Interviewer: The target is an esterase/lipase from Marinococcus, and the binder is a 68-residue minibinder.

Target sequence: MKTAAENQTIGCLCLHGFTGSPWEVEPIAAVLRACTDWIVETPVLPGHADGSFSIQNRVSYVTWIHAADRAAKKLAAACSTLYVIGFSMGGLLACYVAARYQVERLVLIGMPMEYINPGQFLKDTLLVVGGRARGSLHPWYGVAAEKLKTPGWALREFQQAAHVLRPFVGKVSCPVFIGQGEKDGLVPVRSAVRIYKTVKSPVKQFVLYKNGKHFLFHGPHRHEAVNDVRLFLTSTQINSENLMRTID

Starting binder: MEPYFVAISKDDKKAEVIPDENHEEVKKTPPGTKIYLILAENEEEAKEKAEKIRKMKTLEEVYEFLSS

In silico complex, binder last:
Amino acid sequence: MKTAAENQTIGCLCLHGFTGSPWEVEPIAAVLRACTDWIVETPVLPGHADGSFSIQNRVSYVTWIHAADRAAKKLAAACSTLYVIGFSMGGLLACYVAARYQVERLVLIGMPMEYINPGQFLKDTLLVVGGRARGSLHPWYGVAAEKLKTPGWALREFQQAAHVLRPFVGKVSCPVFIGQGEKDGLVPVRSAVRIYKTVKSPVKQFVLYKNGKHFLFHGPHRHEAVNDVRLFLTSTQINSENLMRTID
Amino acid sequence: MEPYFVAISKDDKKAEVIPDENHEEVKKTPPGTKIYLILAENEEEAKEKAEKIRKMKTLEEVYEFLSS
Repeated sequence: MKTAAENQTIGCLCLHGFTGSPWEVEPIAAVLRACTDWIVETPVLPGHADGSFSIQNRVSYVTWIHAADRAAKKLAAACSTLYVIGFSMGGLLACYVAARYQVERLVLIGMPMEYINPGQFLKDTLLVVGGRARGSLHPWYGVAAEKLKTPGWALREFQQAAHVLRPFVGKVSCPVFIGQGEKDGLVPVRSAVRIYKTVKSPVKQFVLYKNGKHFLFHGPHRHEAVNDVRLFLTSTQINSENLMRTID
Repeated sequence: MEPYFVAISKDDKKAEVIPDENHEEVKKTPPGTKIYLILAENEEEAKEKAEKIRKMKTLEEVYEFLSS
């Protein structure tokens, strides 16, 4: 008996970052929902309700890890194939998921690789808010100002998450897409370079978006970034690109 | 494999494991406790890995072990 082409049920888990919401990944999630029959999940991490960061109830980084694990477990049980997209801290969670479950393709966007202390985080945020680069007002100015209001306990939870999750980056061996904005004021380009060198994936892409900012799917290159990720996830053939492939 | 949190006492004399289903217990560890996340087949293996981590002298050694 000849089986038809094996039925592939694809799940795609999209994980947002610290202080964020599903908004950070919605542009790619929406495109995948529109052009595929995949099960696309965009869970809200504990403490991130209402479409914006809200930590009215103090939450622990371990609950973010547990929530990502439960979401991945549900998709892995319902789907023959699992893809994961992680934005910022969500990228670290995605690497952990890829170490726990058979993840066939992994997308990492604006992921921090460096250990961040609270003083350095505030200093980097102040540089973004201060508009020191060229003096122009930036559309993301209000987002940077809100980062300055993040409670110190929440920053410590983020730092602990990064501390415990970082070793899983070196366990990634599936095809991986690494996307980075050149002008990301929160996560430097060197983080993406470090990720590229650390993953064990034989097939990996690194795309640098010139003038791109932290919220890549909402910035000047949003259409290109969404299309690059869609093609990476939907193509039957994945090319390893040069480390410094640049999108103007 | 299953996820375990590893708790190393501040003085490095004790190592405990906390299964992920009990992850809320991590917040009950004493101040200064060093926390790591590992994968292991079972609690016995997790305890063996935790003991290796306890004996390591630098964070870099631990990260190398965890990444292997």

Where does the binder sit?

Designer: On a mostly helical surface, where the target's Val62, Ile65, Tyr96, Pro167 and Phe168 offer nonpolar packing alongside its polar His66, Asp69, Arg100, His163 and Lys171. All structures and binding effects here are computed, not measured.

Interviewer: Each trial is compared with the parent sequence, the best design so far. Does H23M bind more tightly or more loosely?

Designer: Neither; it is predicted to bind about as well. His23, in the binder's first helix, rests against the target's Val62, Thr63 and His66. Methionine still reaches Val62 and His66, which seems sufficient. The parent sequence stays.

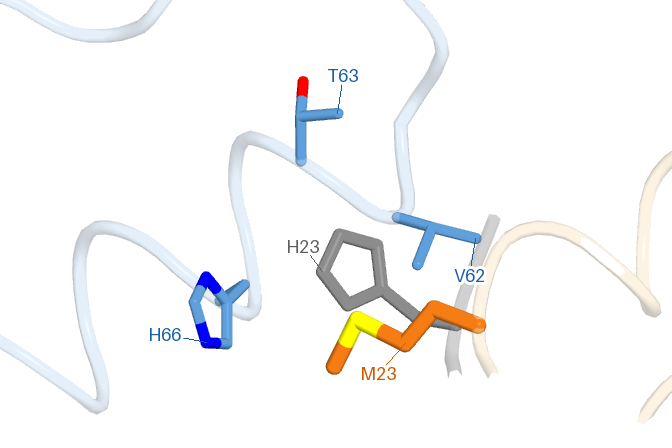
H23M beside target Val62, Thr63 and His66, with the old side chain gray, the new one orange and target residues blue. In every panel, a dashed line is a polar contact in that particular model; the text follows the consensus of the predictions, so the two can differ.

Interviewer: Is E2Q/L37V an improvement?

Designer: No, it's a large predicted step backward. In the binder's first strand, Gln2 loses glutamate's salt bridge to target Arg100. In its third strand, the shorter Val37 keeps target Phe168 and meets Val164, but leaves Ile65 and Tyr96. This trial cannot separate those losses.

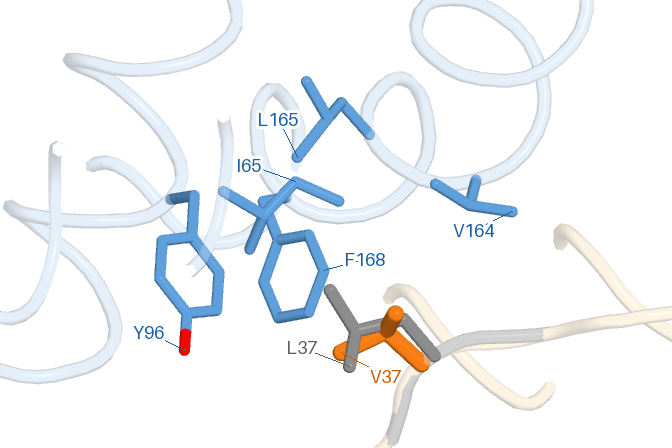
L37V among target Ile65, Tyr96, Val164, Leu165 and Phe168.

Interviewer: Does I35V/L66P show enhanced affinity?

Designer: No, predicted affinity is greatly diminished. Binder Ile35 makes a backbone hydrogen bond to target His163, while binder Leu66 lies against target Pro167 and bonds through its backbone to Lys171. The variant has no reliable pose. Proline may disrupt the binder's third helix, though either swap could contribute.

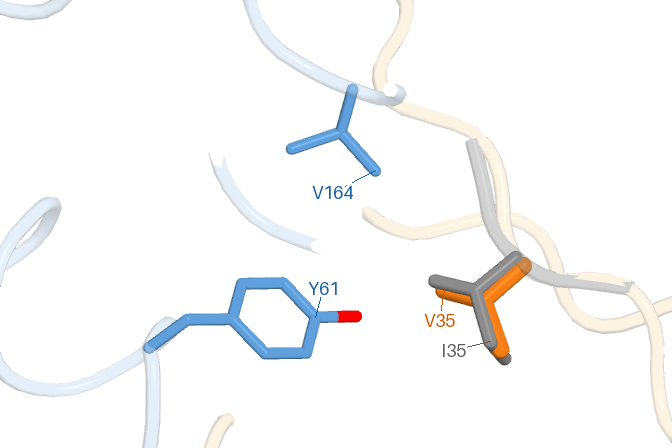
I35V overlaid on the earlier pose, near target Tyr61 and Val164.

Interviewer: Does S67A favour or disfavour binding?

Designer: It does neither in the predictions. Near the end of the binder's third helix, Ser67 hydrogen-bonds to the backbone of target Pro167. Alanine only grazes that area, so the bond appears dispensable. The swap isn't kept.

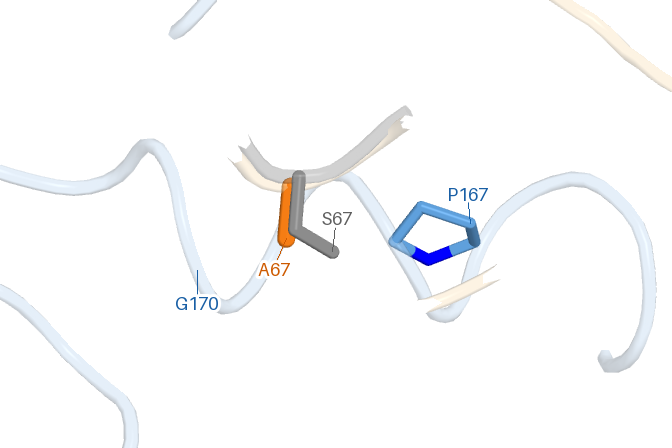
S67A beside target Pro167 and Gly170.

Interviewer: What's the binding outcome of F5Y/I35S?

Designer: A large predicted reduction. Phe5, in the binder's first strand, covers target Val62 and Ile65, where an added hydroxyl might fit poorly. Serine could keep binder Ile35's backbone bond, but removes nonpolar bulk that may support the third strand. Without a dependable pose, both explanations are tentative.

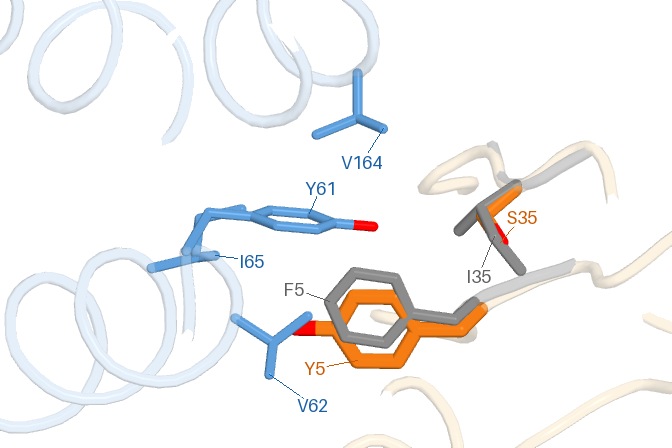
F5Y/I35S overlaid on the earlier pose, near target Tyr61, Val62, Ile65 and Val164.

Interviewer: What happens to binding with P3T/L66I?

Designer: It is predicted to go up. Pro3, in the binder's first strand, leans on target Tyr96 and Arg100. Threonine hydrogen-bonds to both and still touches the tyrosine. Binder Ile66 keeps leucine's contacts. The new bonds are a plausible reason, but neither swap is isolated. Both enter the parent sequence.

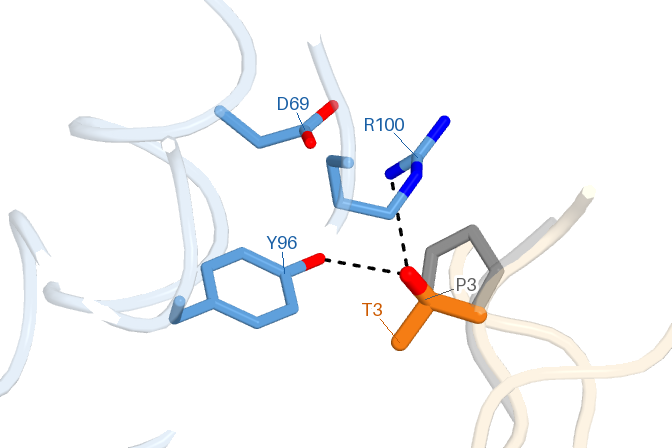
P3T beside target Asp69, Tyr96 and Arg100.

Interviewer: Does L37I/I66L bind more tightly or more loosely than that?

Designer: Far more loosely, by prediction. Position 66 returns to its earlier leucine, while binder Leu37, normally nestled against target Ile65, Tyr96 and Phe168, changes its branching. Shape may matter there, but the variant cannot be placed with confidence.

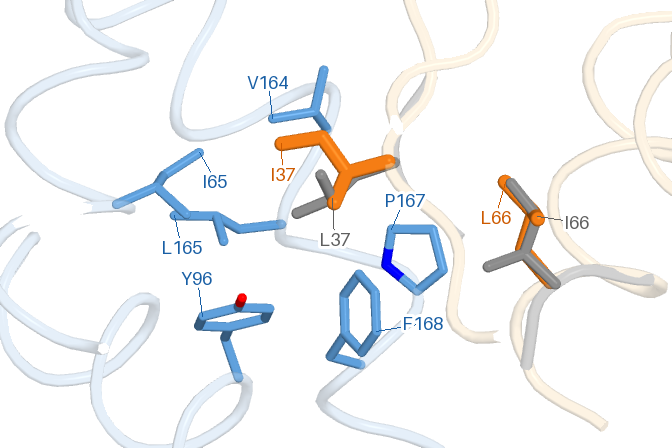
L37I/I66L overlaid on the earlier pose, near target Ile65, Tyr96, Pro167 and Phe168.

Interviewer: Is L37F/L39Q an improvement?

Designer: No, it's a big step backward in modelled binding. Leu39, also in the binder's third strand, contacts target Ala99, Arg100 and Phe168. Glutamine puts a polar group there, and phenylalanine may crowd the space that binder Leu37 fills. No trustworthy pose confirms either idea.

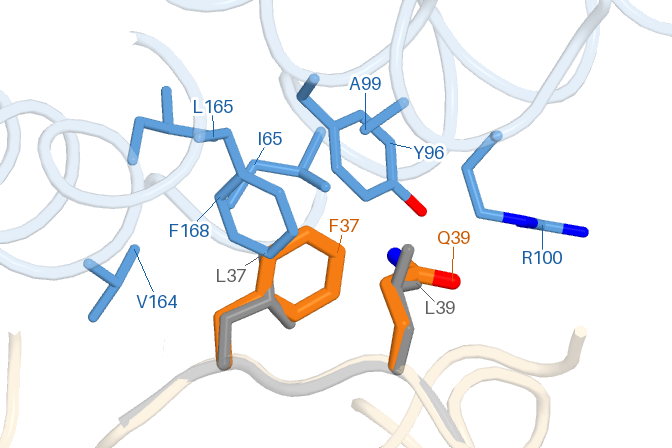
L37F/L39Q overlaid on the earlier pose, near target Ile65, Tyr96, Ala99, Arg100 and Phe168.

Interviewer: Does D20K/L59A enhance affinity?

Designer: No, computed affinity is comparable. Asp20, in a binder loop, hydrogen-bonds to target His66 but sits near the similarly charged Asp69. Lysine keeps the bond and forms a salt bridge with Asp69, yet approaches the target's positive Arg100, perhaps trading one repulsion for another. Binder Ala59 gives up a faint contact with target His163, and binder Tyr63 also loses hold of that histidine, while packing grows elsewhere. Neither swap is kept.

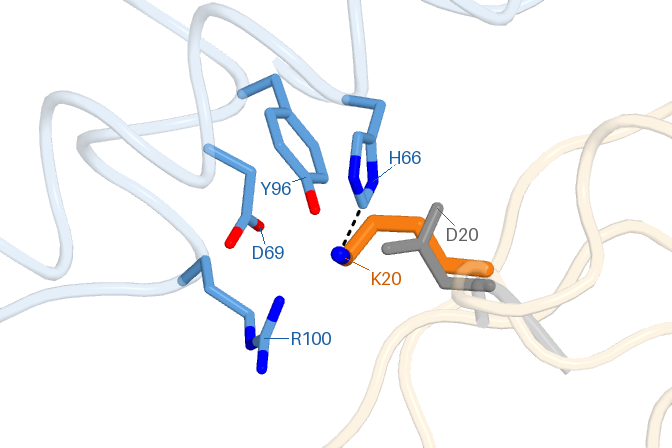
D20K among target His66, Asp69, Tyr96 and Arg100.

Interviewer: Does L59P/I66F favour binding?

Designer: It strongly disfavours predicted binding. Both positions lie in the binder's third helix, where Leu59 skims target His163 and Ile66 meets target Pro167. Proline could break the helix, or phenylalanine could be too bulky; the pose is too uncertain to say.

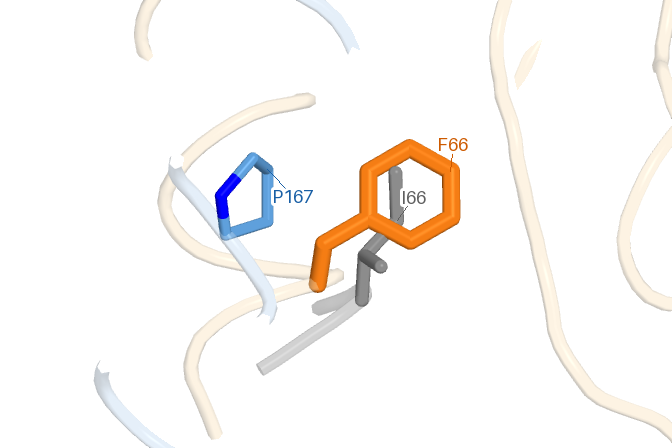
I66F beside target Pro167.

Interviewer: What's the outcome of M1E/E2A?

Designer: No meaningful shift in predicted binding. Binder residue 1 only brushes target Arg100 either way. Alanine removes binder Glu2's salt bridge to that arginine, suggesting the bridge adds little. The parent sequence is unchanged.

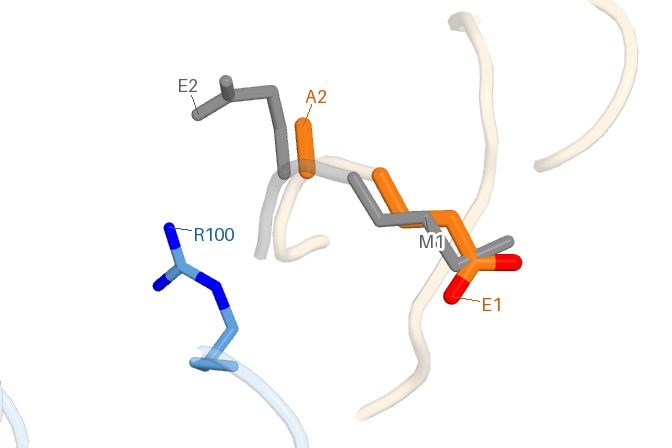
M1E/E2A beside target Arg100.

Interviewer: What happens with S67L?

Designer: Binding is expected to drop sharply. Binder Leu67 loses serine's bond to target Pro167 and finds no lasting contact. The pose shifts, separating binder Leu39 from target Ala99 and breaking binder Ser68's bond to target Lys171. Since alanine is tolerated here, bulk is the likelier problem.

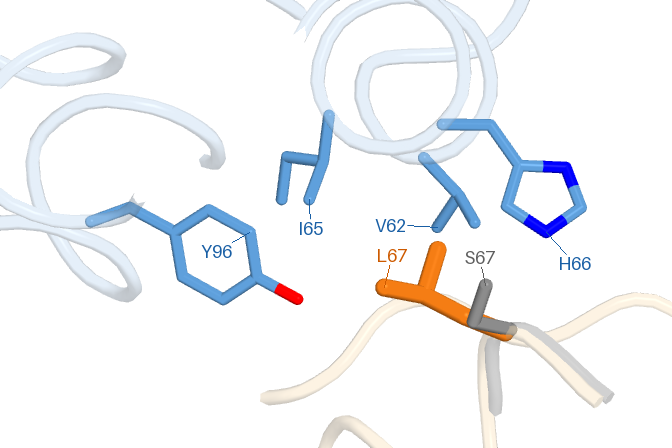
S67L with the old binder overlaid on the new pose, showing target Val62, Ile65, His66 and Tyr96.

Interviewer: Does H23P/L39P tighten or loosen binding?

Designer: It loosens predicted binding greatly. Binder His23 normally touches target Val62 and His66, and binder Leu39 touches target Ala99, Arg100 and Phe168. No convincing pose emerges. Proline lacks a backbone amide hydrogen, so it could disturb the first helix, the third strand or both.

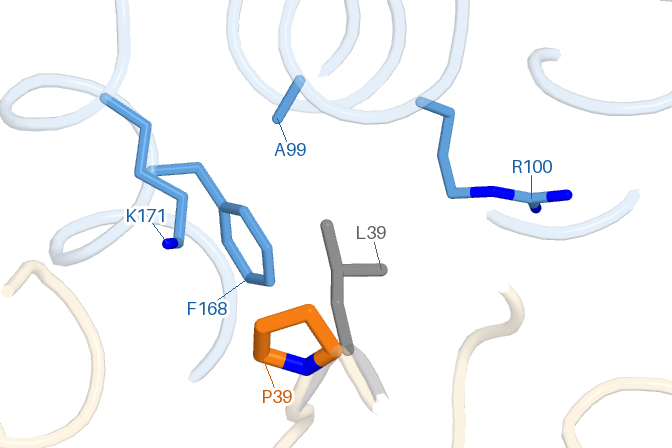
L39P overlaid on the earlier pose, near target Ala99, Arg100, Phe168 and Lys171.

Interviewer: Is Y36W/L39E an improvement?

Designer: No, it's a major predicted setback. Binder Trp36 lies against target His163, as tyrosine does. Binder Glu39 keeps target Phe168 and gains a salt bridge to Lys171, but leaves Ala99 and Arg100. The binder's Glu2, Thr3 and Tyr63 also lose polar contacts. A charge pair may be a poor substitute for leucine's packing, although tryptophan's share is unknown.

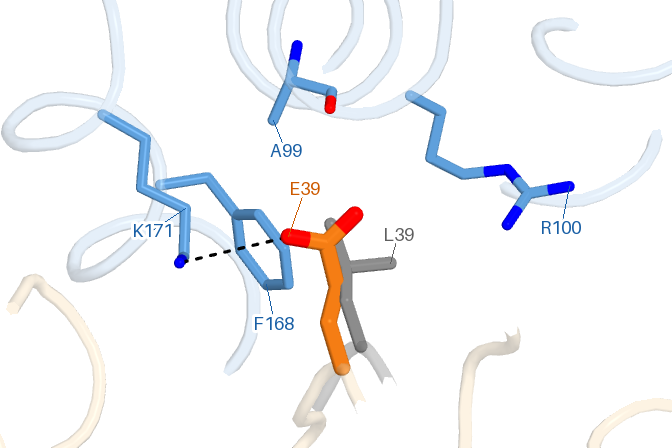
L39E among target Ala99, Arg100, Phe168 and Lys171.

Interviewer: Does L37I alone enhance affinity?

Designer: No, modelled affinity is much diminished. Binder Ile37 retains target Tyr96 and Phe168 but loses Ile65, and the binder sits differently. Isoleucine matches leucine in size but branches closer to the backbone, so this spot appears to select for shape.

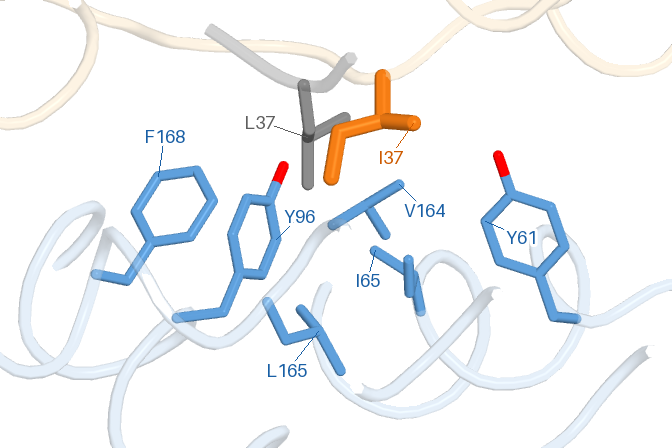
L37I among target Tyr61, Ile65, Tyr96, Val164, Leu165 and Phe168.

Interviewer: Does D20N favour or disfavour binding?

Designer: It favours predicted binding. Binder Asn20 gives up the hydrogen bond to target His66 and makes only glancing contacts, but brings no negative charge toward Asp69. Relief of that repulsion probably helps. Elsewhere, binder Phe5 and His23 gain packing with target Ile65 and Thr63 respectively, while binder Ile66 loses its bond to target Lys171. The swap joins the parent sequence.

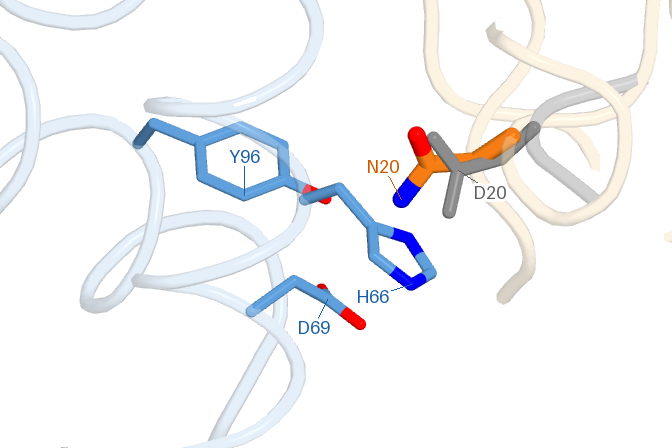
D20N beside target His66, Asp69 and Tyr96.

Interviewer: What's the outcome of N20L/S67A?

Designer: A predicted improvement. Binder Leu20 settles against target His66 and Asp69, which asparagine hardly reaches. Binder Ala67 drops the bond to target Pro167, and binder Thr3 drops its bond to target Arg100. S67A alone is neutral in the starting design, so leucine's uncharged packing is the likelier cause, though the background differs. Both swaps are kept.

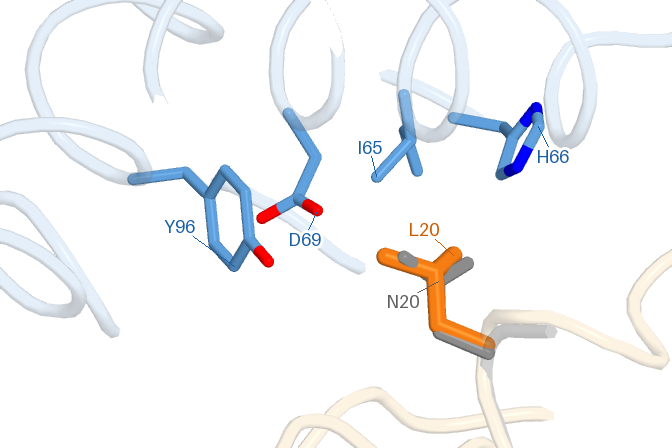
N20L among target Ile65, His66, Asp69 and Tyr96.

Interviewer: Which design ranks best overall?

Designer: The one carrying P3T/D20L/L66I/S67A. Its predicted binding is far better than the starting binder's, and its interface is confidently modelled.

Its sequence: METYFVAISKDDKKAEVIPLENHEEVKKTPPGTKIYLILAENEEEAKEKAEKIRKMKTLEEVYEFIAS

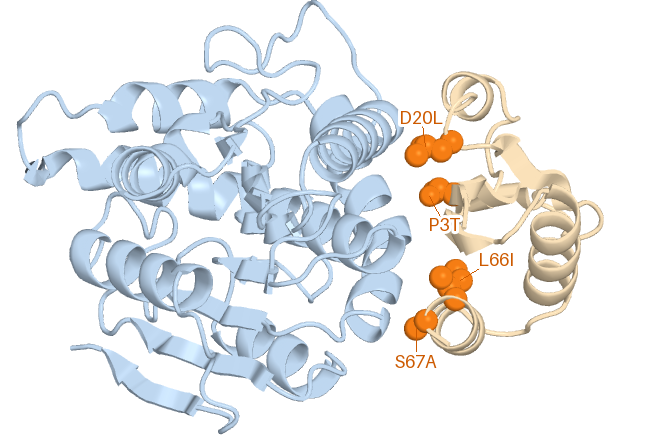
The whole final complex, with the target pale blue, the binder pale orange and side chains that differ from the start as orange spheres.

Interviewer: What does this target want from a binder?

Designer: The predictions favour a closely fitted nonpolar centre: binder Leu37 against target Ile65, Tyr96, Val164 and Phe168, and binder Leu39 against target Ala99, Arg100 and Phe168. Around it, binder Phe5 and His23 cover target Val62, while binder Tyr36, Tyr63 and the Ile35 backbone hold target His163.

At binder position 20, facing target Asp69, they favour an uncharged side chain, with leucine in the best design. They also favour binder Thr3 and Ile66 as a pair, and a small residue at 67. The binder's first two positions tolerate change, as does 23 to methionine.

They argue against isoleucine at binder position 37 and a bulky leucine at 67. Less directly, through paired swaps, they warn against other shapes at 37, polar side chains at 39, and new prolines in the binder's helices or third strand.